# Nanobody mutations against the MerR family regulator HspR

The target is heat shock protein HspR, a MerR family transcriptional regulator from Micrococcales.

Target sequence, possibly a single domain: MDADTPVFAIAAAAKLSGLHPQTLRQYDRIGLVVPGRTPGGSRRYSHRNIEQLREVAQLSSEGVSLPAIARLLDLEDENRMLRDRVIALESALRAERENRPGVRVFAAGAAGVVPMPTGRRIRRSTELVLWSPRSGA

Starting nanobody, numbered sequentially along the chain: EVQLVESGGGVVQPGGSLRLSCAASGSIFSLYSMAWYRQAPGKQRELVALILTDGTKASADSVKGRFTISRVNAKDTVYLQMNSLRPEDTALYYCYMLRLRGLSESHYWGQGTLVTVSS

Co-folded model of the target and the binder:
């Protein structure tokens, strides 16, 4: 989310990624790492873009072709979008359940009927932290 | 559970200094890039500084020359040295860490530490 905010001009992004600015332009043109733009058309790279540039450089140095790297980045983008949608849907479901009027589950027992709250314990994570084989962690 | 805990915020006069710390736990800290963000009342959260796993770093133009990010991997801690503080630096400061490797992204936010610069 905030890591997607475009901040760095191409010179700073080149320094941070260890790549030449012309390589950054090439990666933009082929759709491999696409930065945001200012209203004046200047490229602006986000924190996530810097990490993408570094990952591309690492994979390229290991002999992975640029088309293969592009596919990997596309899959990660789709995965992130799907995770965000799941979080949004879980939040919407929780809100719908909390907006249901006064539905309380009563447990019957030897001491009689007791009200149980309809509220639910909410487990919220901004990310499901998953180990990945490529991360080494 | 991964946790980021910021500390070092407080009230300081213009021109003063503060050092923020962010201690990480529950992860392999050295594998993450680290950043400080801030959010002033009524404004969007903005990047202040970032430091990569190899120590390469950058600051936003608004704080360049005044704020310095650093990290000590042996302590799982990132720091923000803030010098020459101005009233416009008043904000809630958040620690953030990010890793992207292959098909996997991991990121975490701290709870924030308040910095108030007032005369």

All structures and outcomes here are computed predictions, and none comes from an experiment.

## Trial 1: L50F and T56V

In the binder's CDR2, Leu50 rests against target Phe8 and His47, and Thr56 against target Leu16. The mutant scores below the starting design, which remains the incumbent. Phe50 also reaches target Ile50 and Val56 keeps Leu16, but binder Leu52 loses both of those residues. The larger ring may crowd out its neighbor.

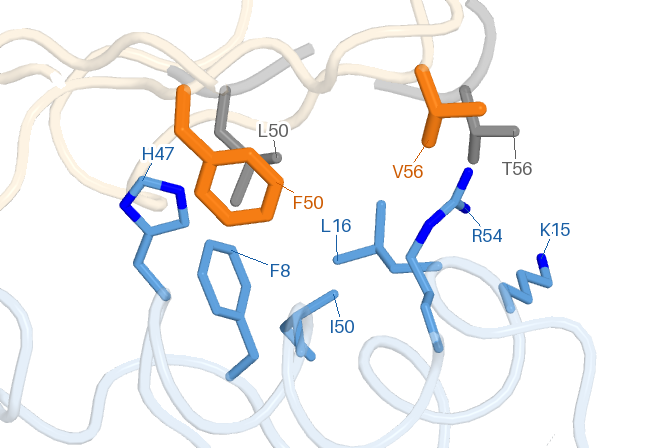
L50F and T56V near target Phe8, Leu16, His47 and Ile50, with old side chains gray, new ones orange and target residues blue. Throughout, dashed lines are the polar contacts of just the one model drawn; the text counts only contacts that most of the models share.

## Trial 2: K57S and R101G

Binder Lys57 in CDR2 grazes target Leu16, and Arg101 in CDR3 grazes target Glu55. The variant ranks higher and becomes the incumbent. The pose shifts, and Ser57 makes a backbone hydrogen bond to target Lys15, while Gly101 has no stable partner. Binder Ser33 and Gly102 lose hydrogen bonds to target His47 and Glu55, respectively. Shedding two long, little-used cationic side chains may let the loops settle better.

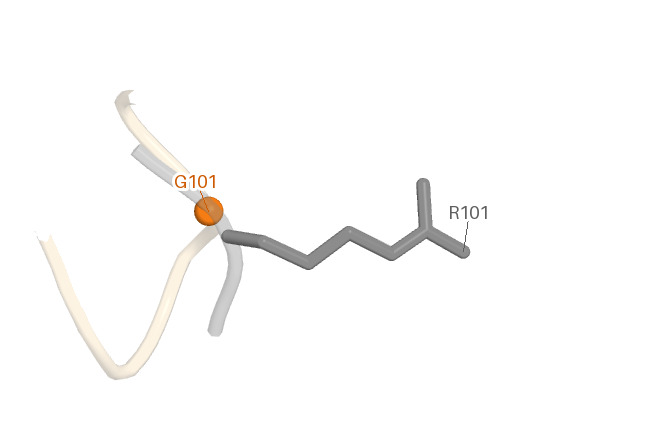
R101G, with the old binder laid onto the new pose and no target residue near enough to draw.

## Trial 3: S33D and L50F

Binder Ser33 in CDR1 hydrogen-bonds to target Glu51, and Leu50 contacts target Phe8 and His47. The pair scores far below the incumbent and is dropped. No reliable pose emerges, although a carboxylate beside Glu51 and a bulky ring are both plausible liabilities.

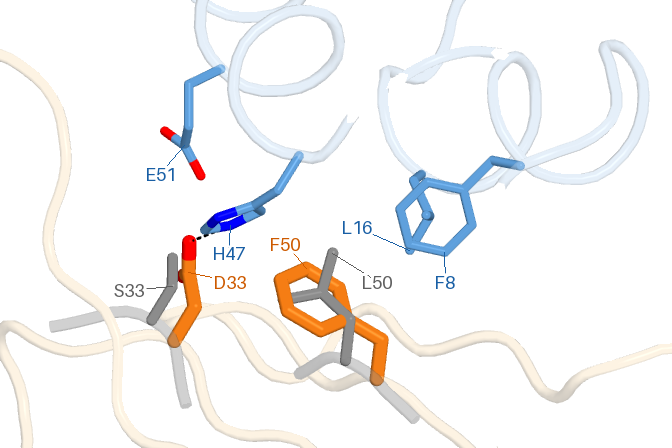
L50F and S33D with target Phe8, Leu16, His47 and Glu51.

## Trial 4: S33G, D54G and S57A

Binder Ser33 hydrogen-bonds to target Glu51, Asp54 in CDR2 forms a salt bridge with target Arg54, and Ser57 has its backbone bond to target Lys15. Together the mutations are predicted to destabilize the complex greatly, so the incumbent stays. All three new residues merely brush the target. A new hydrogen bond from binder Thr53 to Arg54 apparently cannot replace the lost polar contacts.

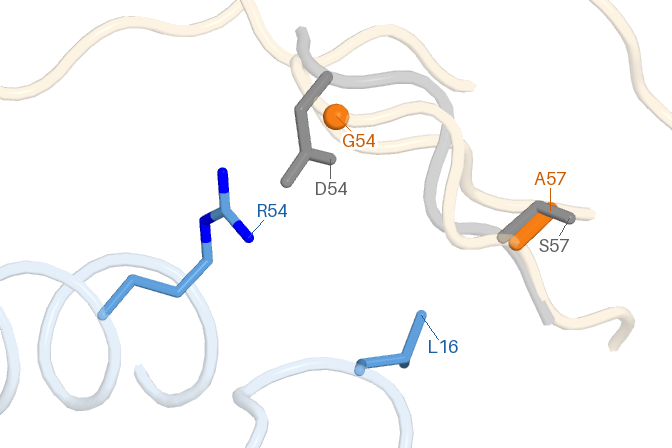
S57A and D54G with target Leu16 and Arg54.

## Trial 5: S33M and L52W

Binder Ser33 bonds to target Glu51, while Leu52 lies against target Leu16, Ile50 and Arg54. This variant ranks far lower and is discarded. Its placement is too uncertain to assign contacts, but both replacements are larger and may not fit.

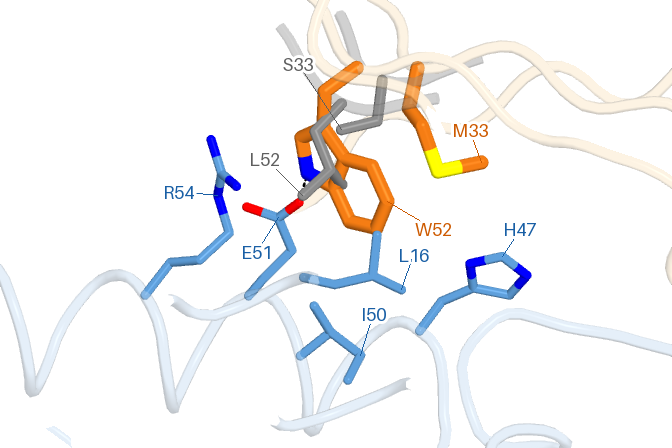
L52W and S33M with target Leu16, His47, Ile50, Glu51 and Arg54.

## Trial 6: L50T and T56I

Binder Leu50 touches target Phe8 and His47, and Thr56 touches target Leu16. The mutant scores above the incumbent and replaces it. Thr50 now meets Phe8 and Leu16, and Ile56 offers Leu16 a larger nonpolar surface, a possible source of the gain. Elsewhere, binder Tyr37 and Tyr96 gain hydrogen bonds to target His47 and the Ala3 backbone, while the bond from Ser33 to target Glu51 and the salt bridge from Arg45 to target Asp2 disappear. Neither mutation can be credited alone.

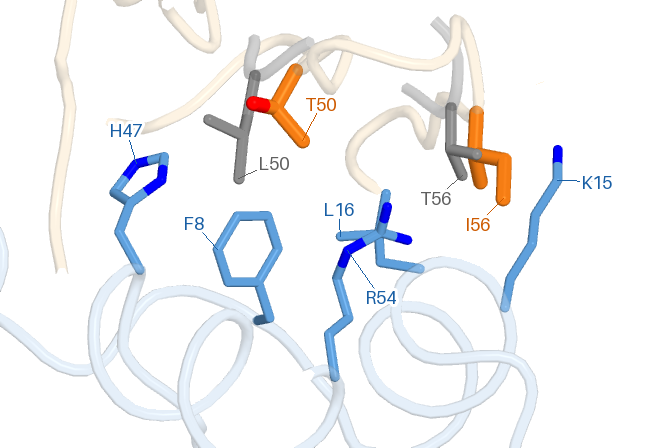
L50T and T56I with target Phe8, Lys15, Leu16, His47 and Arg54.

## Trial 7: D54I and I56M

Binder Asp54 pairs with target Arg54, and Ile56 sits against target Leu16. The changes are predicted to destabilize the complex and are not kept. Met56 touches Lys15 and Leu16 on the target, while Ile54 meets Arg54 without a complementary charge. The missing salt bridge may contribute.

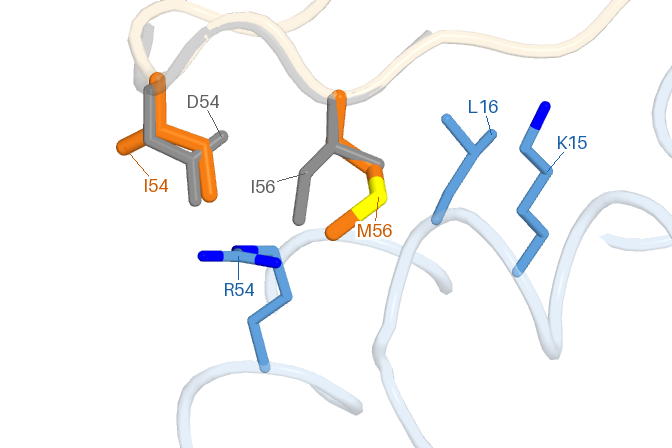
I56M and D54I with target Lys15, Leu16 and Arg54.

## Trial 8: G101Q and L103M

In the binder's CDR3, Gly101 has no lasting contact and Leu103 only skims target Arg83. The variant ranks lower, leaving the incumbent in place. Met103 settles against Arg83, but Gln101 finds no partner. Binder Tyr96 loses its bond to target Ala3, and binder Glu105 gains one there while approaching the like-charged target Asp2. This rearrangement may outweigh the added packing.

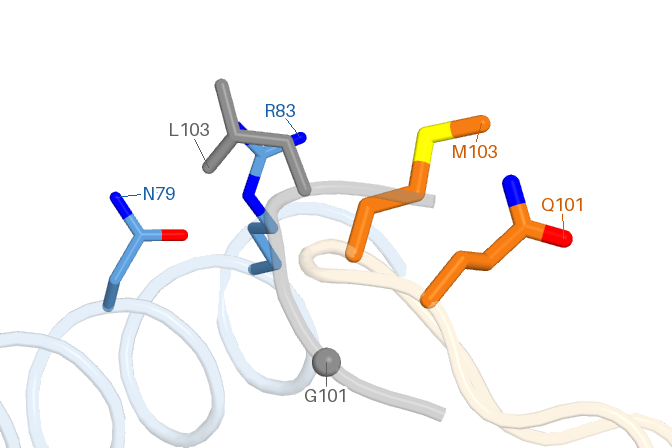
L103M and G101Q with target Asn79 and Arg83.

## Trial 9: T50L, L52V and T53G

In the binder's CDR2, Thr50 contacts target Phe8 and Leu16, Leu52 contacts target Leu16 and Arg54, and Thr53 has no regular partner. The combination is predicted to stabilize the complex and becomes the incumbent. In a shifted pose, the restored Leu50 meets target Phe8, His47 and Ile50, Val52 retains Arg54, and Gly53 stays free. Binder Ser33 regains hydrogen bonds to target His47 and Glu51. Smaller residues at 52 and 53 may give Leu50 and Ser33 room to seat.

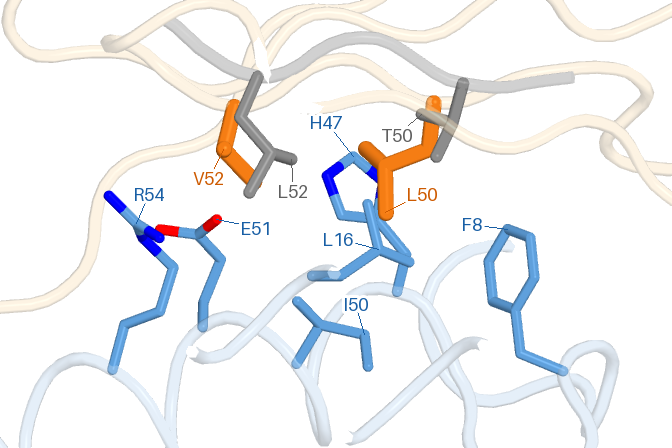
T50L and L52V with target Phe8, Leu16, His47, Ile50, Glu51 and Arg54.

## Trial 10: S33N, L50H and E105Q

Binder Ser33 bonds to target His47 and Glu51, Leu50 contacts target Phe8, His47 and Ile50, and Glu105 in CDR3 forms salt bridges with target Arg48 and Arg80. The mutant scores far below the incumbent and is rejected. The prediction yields no dependable pose. Hydrogen bonding, nonpolar packing and charge pairing are all altered at once, so the cause is unresolved.

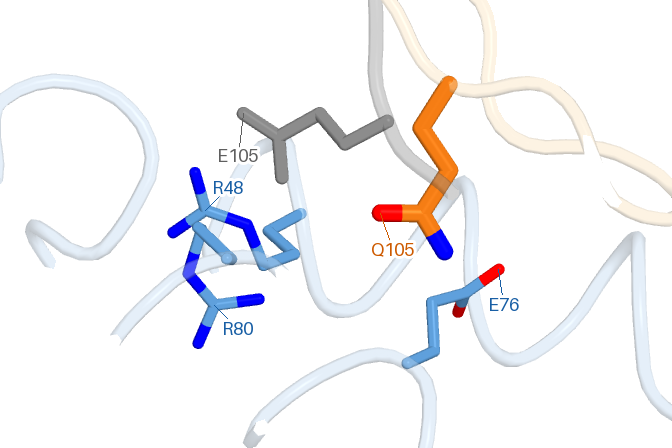
E105Q, with the variant laid onto the earlier design's pose, near target Arg48, Glu76 and Arg80.

## Trial 11: I28D, D54P and I56R

Binder Ile28 in CDR1 makes no persistent contact, Asp54 pairs with target Arg54, and Ile56 lies against target Lys15 and Leu16. The variant ranks about level with the incumbent, which is retained. Asp28 and Pro54 do not engage the target, Arg56 keeps Leu16, and binder Ser57 loses its bond to Lys15. The contacts do not explain the tie, but the Asp54 salt bridge appears dispensable in this combination.

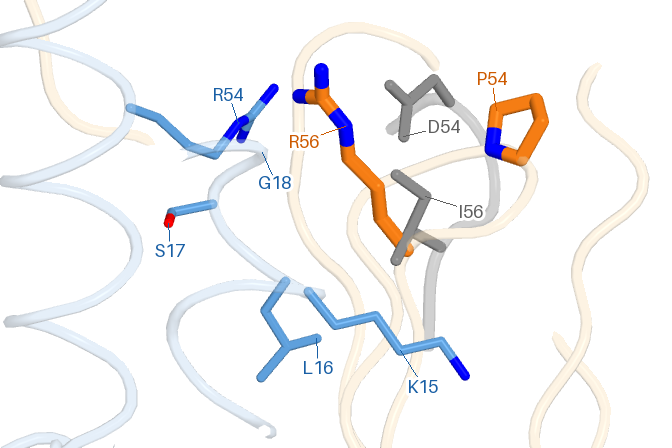
I56R and D54P with target Lys15, Leu16 and Arg54.

## Trial 12: L50I and H107L

Binder Leu50 touches target Phe8, His47 and Ile50, while His107 in CDR3 has no stable partner. The pair ranks far lower and is set aside. The new isoleucine keeps those contacts and adds target Leu16, and Leu107 grazes target Arg48. However, binder Gly101 and Leu103 lose backbone bonds to target Glu76 and Asn79, and Leu103 leaves target Leu72. A loosened CDR3 may account for the drop, though either mutation could cause it.

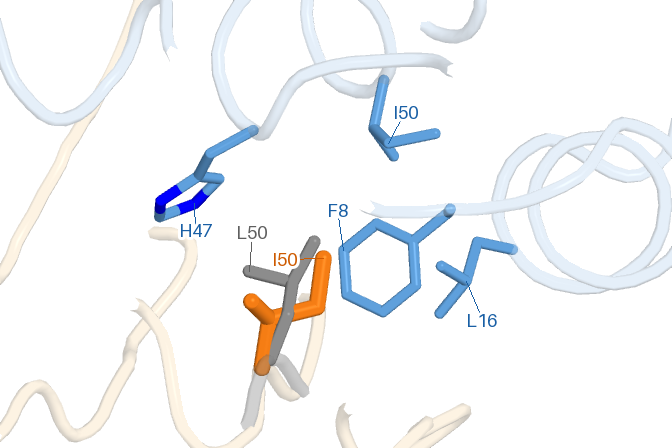
L50I with target Phe8, Leu16, His47 and Ile50.

## Trial 13: S33D and Y108F

Binder Ser33 hydrogen-bonds to target His47 and Glu51, and Tyr108 in CDR3 makes no consistent contact. A large destabilization of the complex is predicted, and the incumbent stands. Asp33 still bonds to His47 but puts a negative charge beside Glu51, where repulsion is likely. Phe108 remains unengaged.

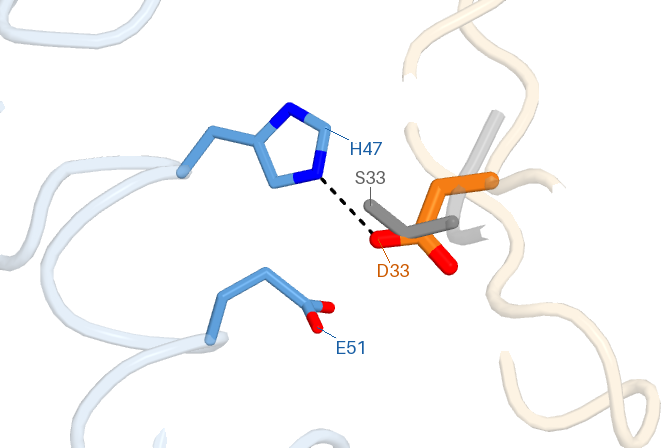
S33D with target His47 and Glu51.

## Trial 14: S33A and Y108F

Binder Ser33, the partner of target His47 and Glu51, now becomes alanine, alongside the same mutation of the unengaged Tyr108. This variant also scores far below the incumbent and is dropped. Ala33 only brushes Glu51, and binder Asp54 loses its salt bridge to target Arg54. Removing the hydroxyl seems costly even without added charge, although the shared Y108F could contribute in both trials.

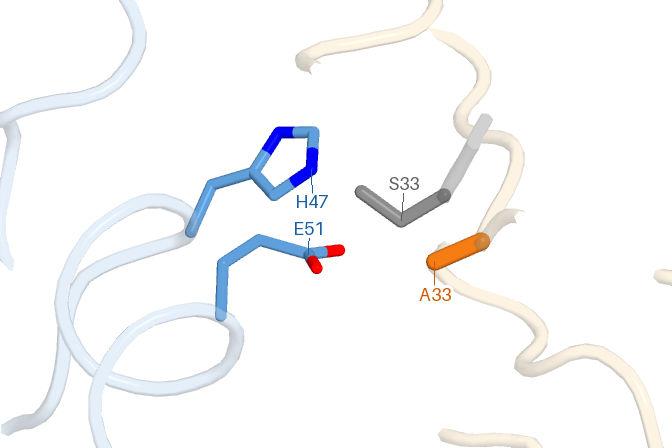
S33A with target His47 and Glu51.

## Trial 15: G102V and S104G

In the binder's CDR3, Gly102 lightly touches target Glu55, and Ser104 skims target Glu76 and Asn79. The mutant scores roughly the same as the incumbent and is not adopted. Val102 contacts Glu76 and makes a backbone bond to Asn79, while Gly104 stays peripheral. Binder Leu103 gains a backbone bond to target Arg83 but leaves Leu72, and binder Gly101 loses its bond to Glu76. Gains and losses appear to cancel.

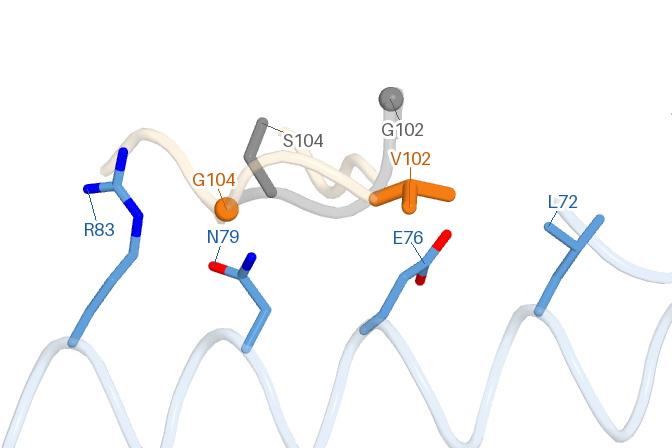
G102V and S104G, with the old binder laid onto the new pose, near target Leu72, Glu76, Asn79 and Arg83.

## Trial 16: A58I and L98K

Binder Ala58 in CDR2 sits against target Phe8 and Leu16, and Leu98 in CDR3 against target His47 and Glu51. The variant ranks far lower and is not carried forward. No trustworthy pose is found. Isoleucine may overfill the alanine's space, and burying a lysine may cost more than nearby Glu51 can repay.

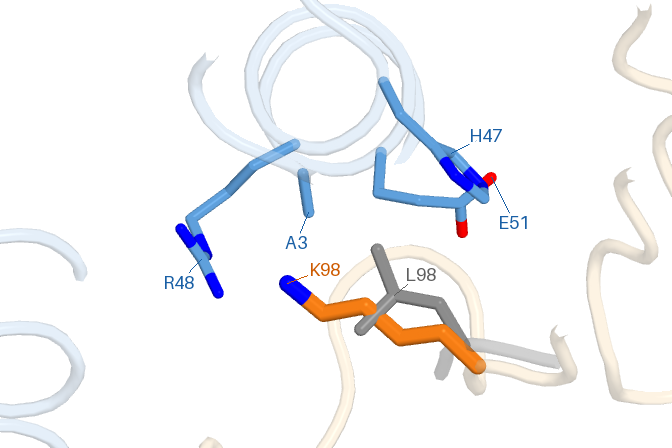
L98K, with the variant laid onto the earlier design's pose, near target Ala3, His47, Arg48 and Glu51.

## Trial 17: D54N and E105W

Binder Asp54 forms a salt bridge with target Arg54, as Glu105 does with target Arg48 and Arg80. The mutations are predicted to destabilize the complex, and the incumbent holds. Asn54 hardly reaches Arg54, Trp105 merely lies against Arg80, and CDR3 loses contacts with target Leu72, Glu76 and Asn79. Neutral residues probably suit these arginines less well, though the two effects cannot be separated.

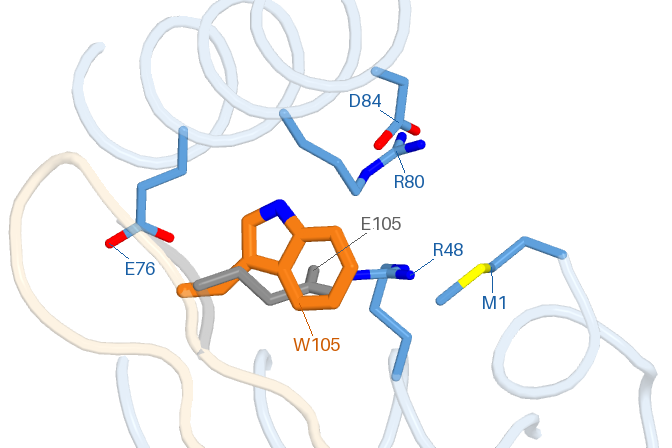
E105W with target Arg48, Glu76 and Arg80.

## The final design

The best design comes from trial 9. It carries L52V, T53G, T56I, K57S and R101G, ranks far higher than the start, and has a confidently predicted interface.

Final sequence: EVQLVESGGGVVQPGGSLRLSCAASGSIFSLYSMAWYRQAPGKQRELVALIVGDGISASADSVKGRFTISRVNAKDTVYLQMNSLRPEDTALYYCYMLRLGGLSESHYWGQGTLVTVSS

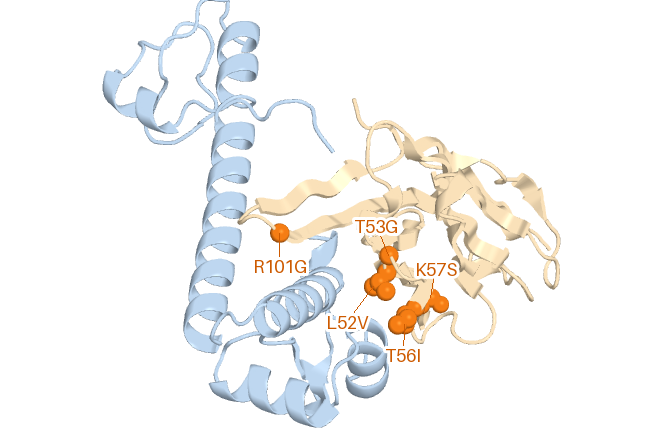
The final complex, with the target pale blue, the binder pale orange and side chains that differ from the start as orange spheres.

## What the predictions favor

At target His47 and Glu51, the predictions favor the small hydroxyl side chain of binder Ser33, supported by nonpolar Leu98. Every variant replacing Ser33 ranks far lower, although each carries other mutations too.

The target's Phe8, Leu16 and Ile50 patch suits modestly sized nonpolar residues, supplied by binder Leu50, Ile56 and Ala58, with compact Val52 and Gly53 alongside. Threonine also serves at binder position 50 in one combination, and Ser57 adds a backbone bond to target Lys15.

The target's arginines favor acidic partners: binder Glu105 for Arg48 and Arg80, and Asp54 for Arg54, though one variant does without the latter at no evident cost. In CDR3, Gly101 and Leu103 hold target Glu76, Asn79 and Leu72, while the loop can trade some contacts without penalty. Framework residues Tyr37, Arg45, Leu47 and Trp109, never mutated here, cover target Asp2, Val7 and Phe8.

The predictions argue against negative charge beside target Glu51, aromatic bulk at binder positions 50 and 52, enlarging Ala58 while charging Leu98, and neutralizing Asp54 and Glu105 together.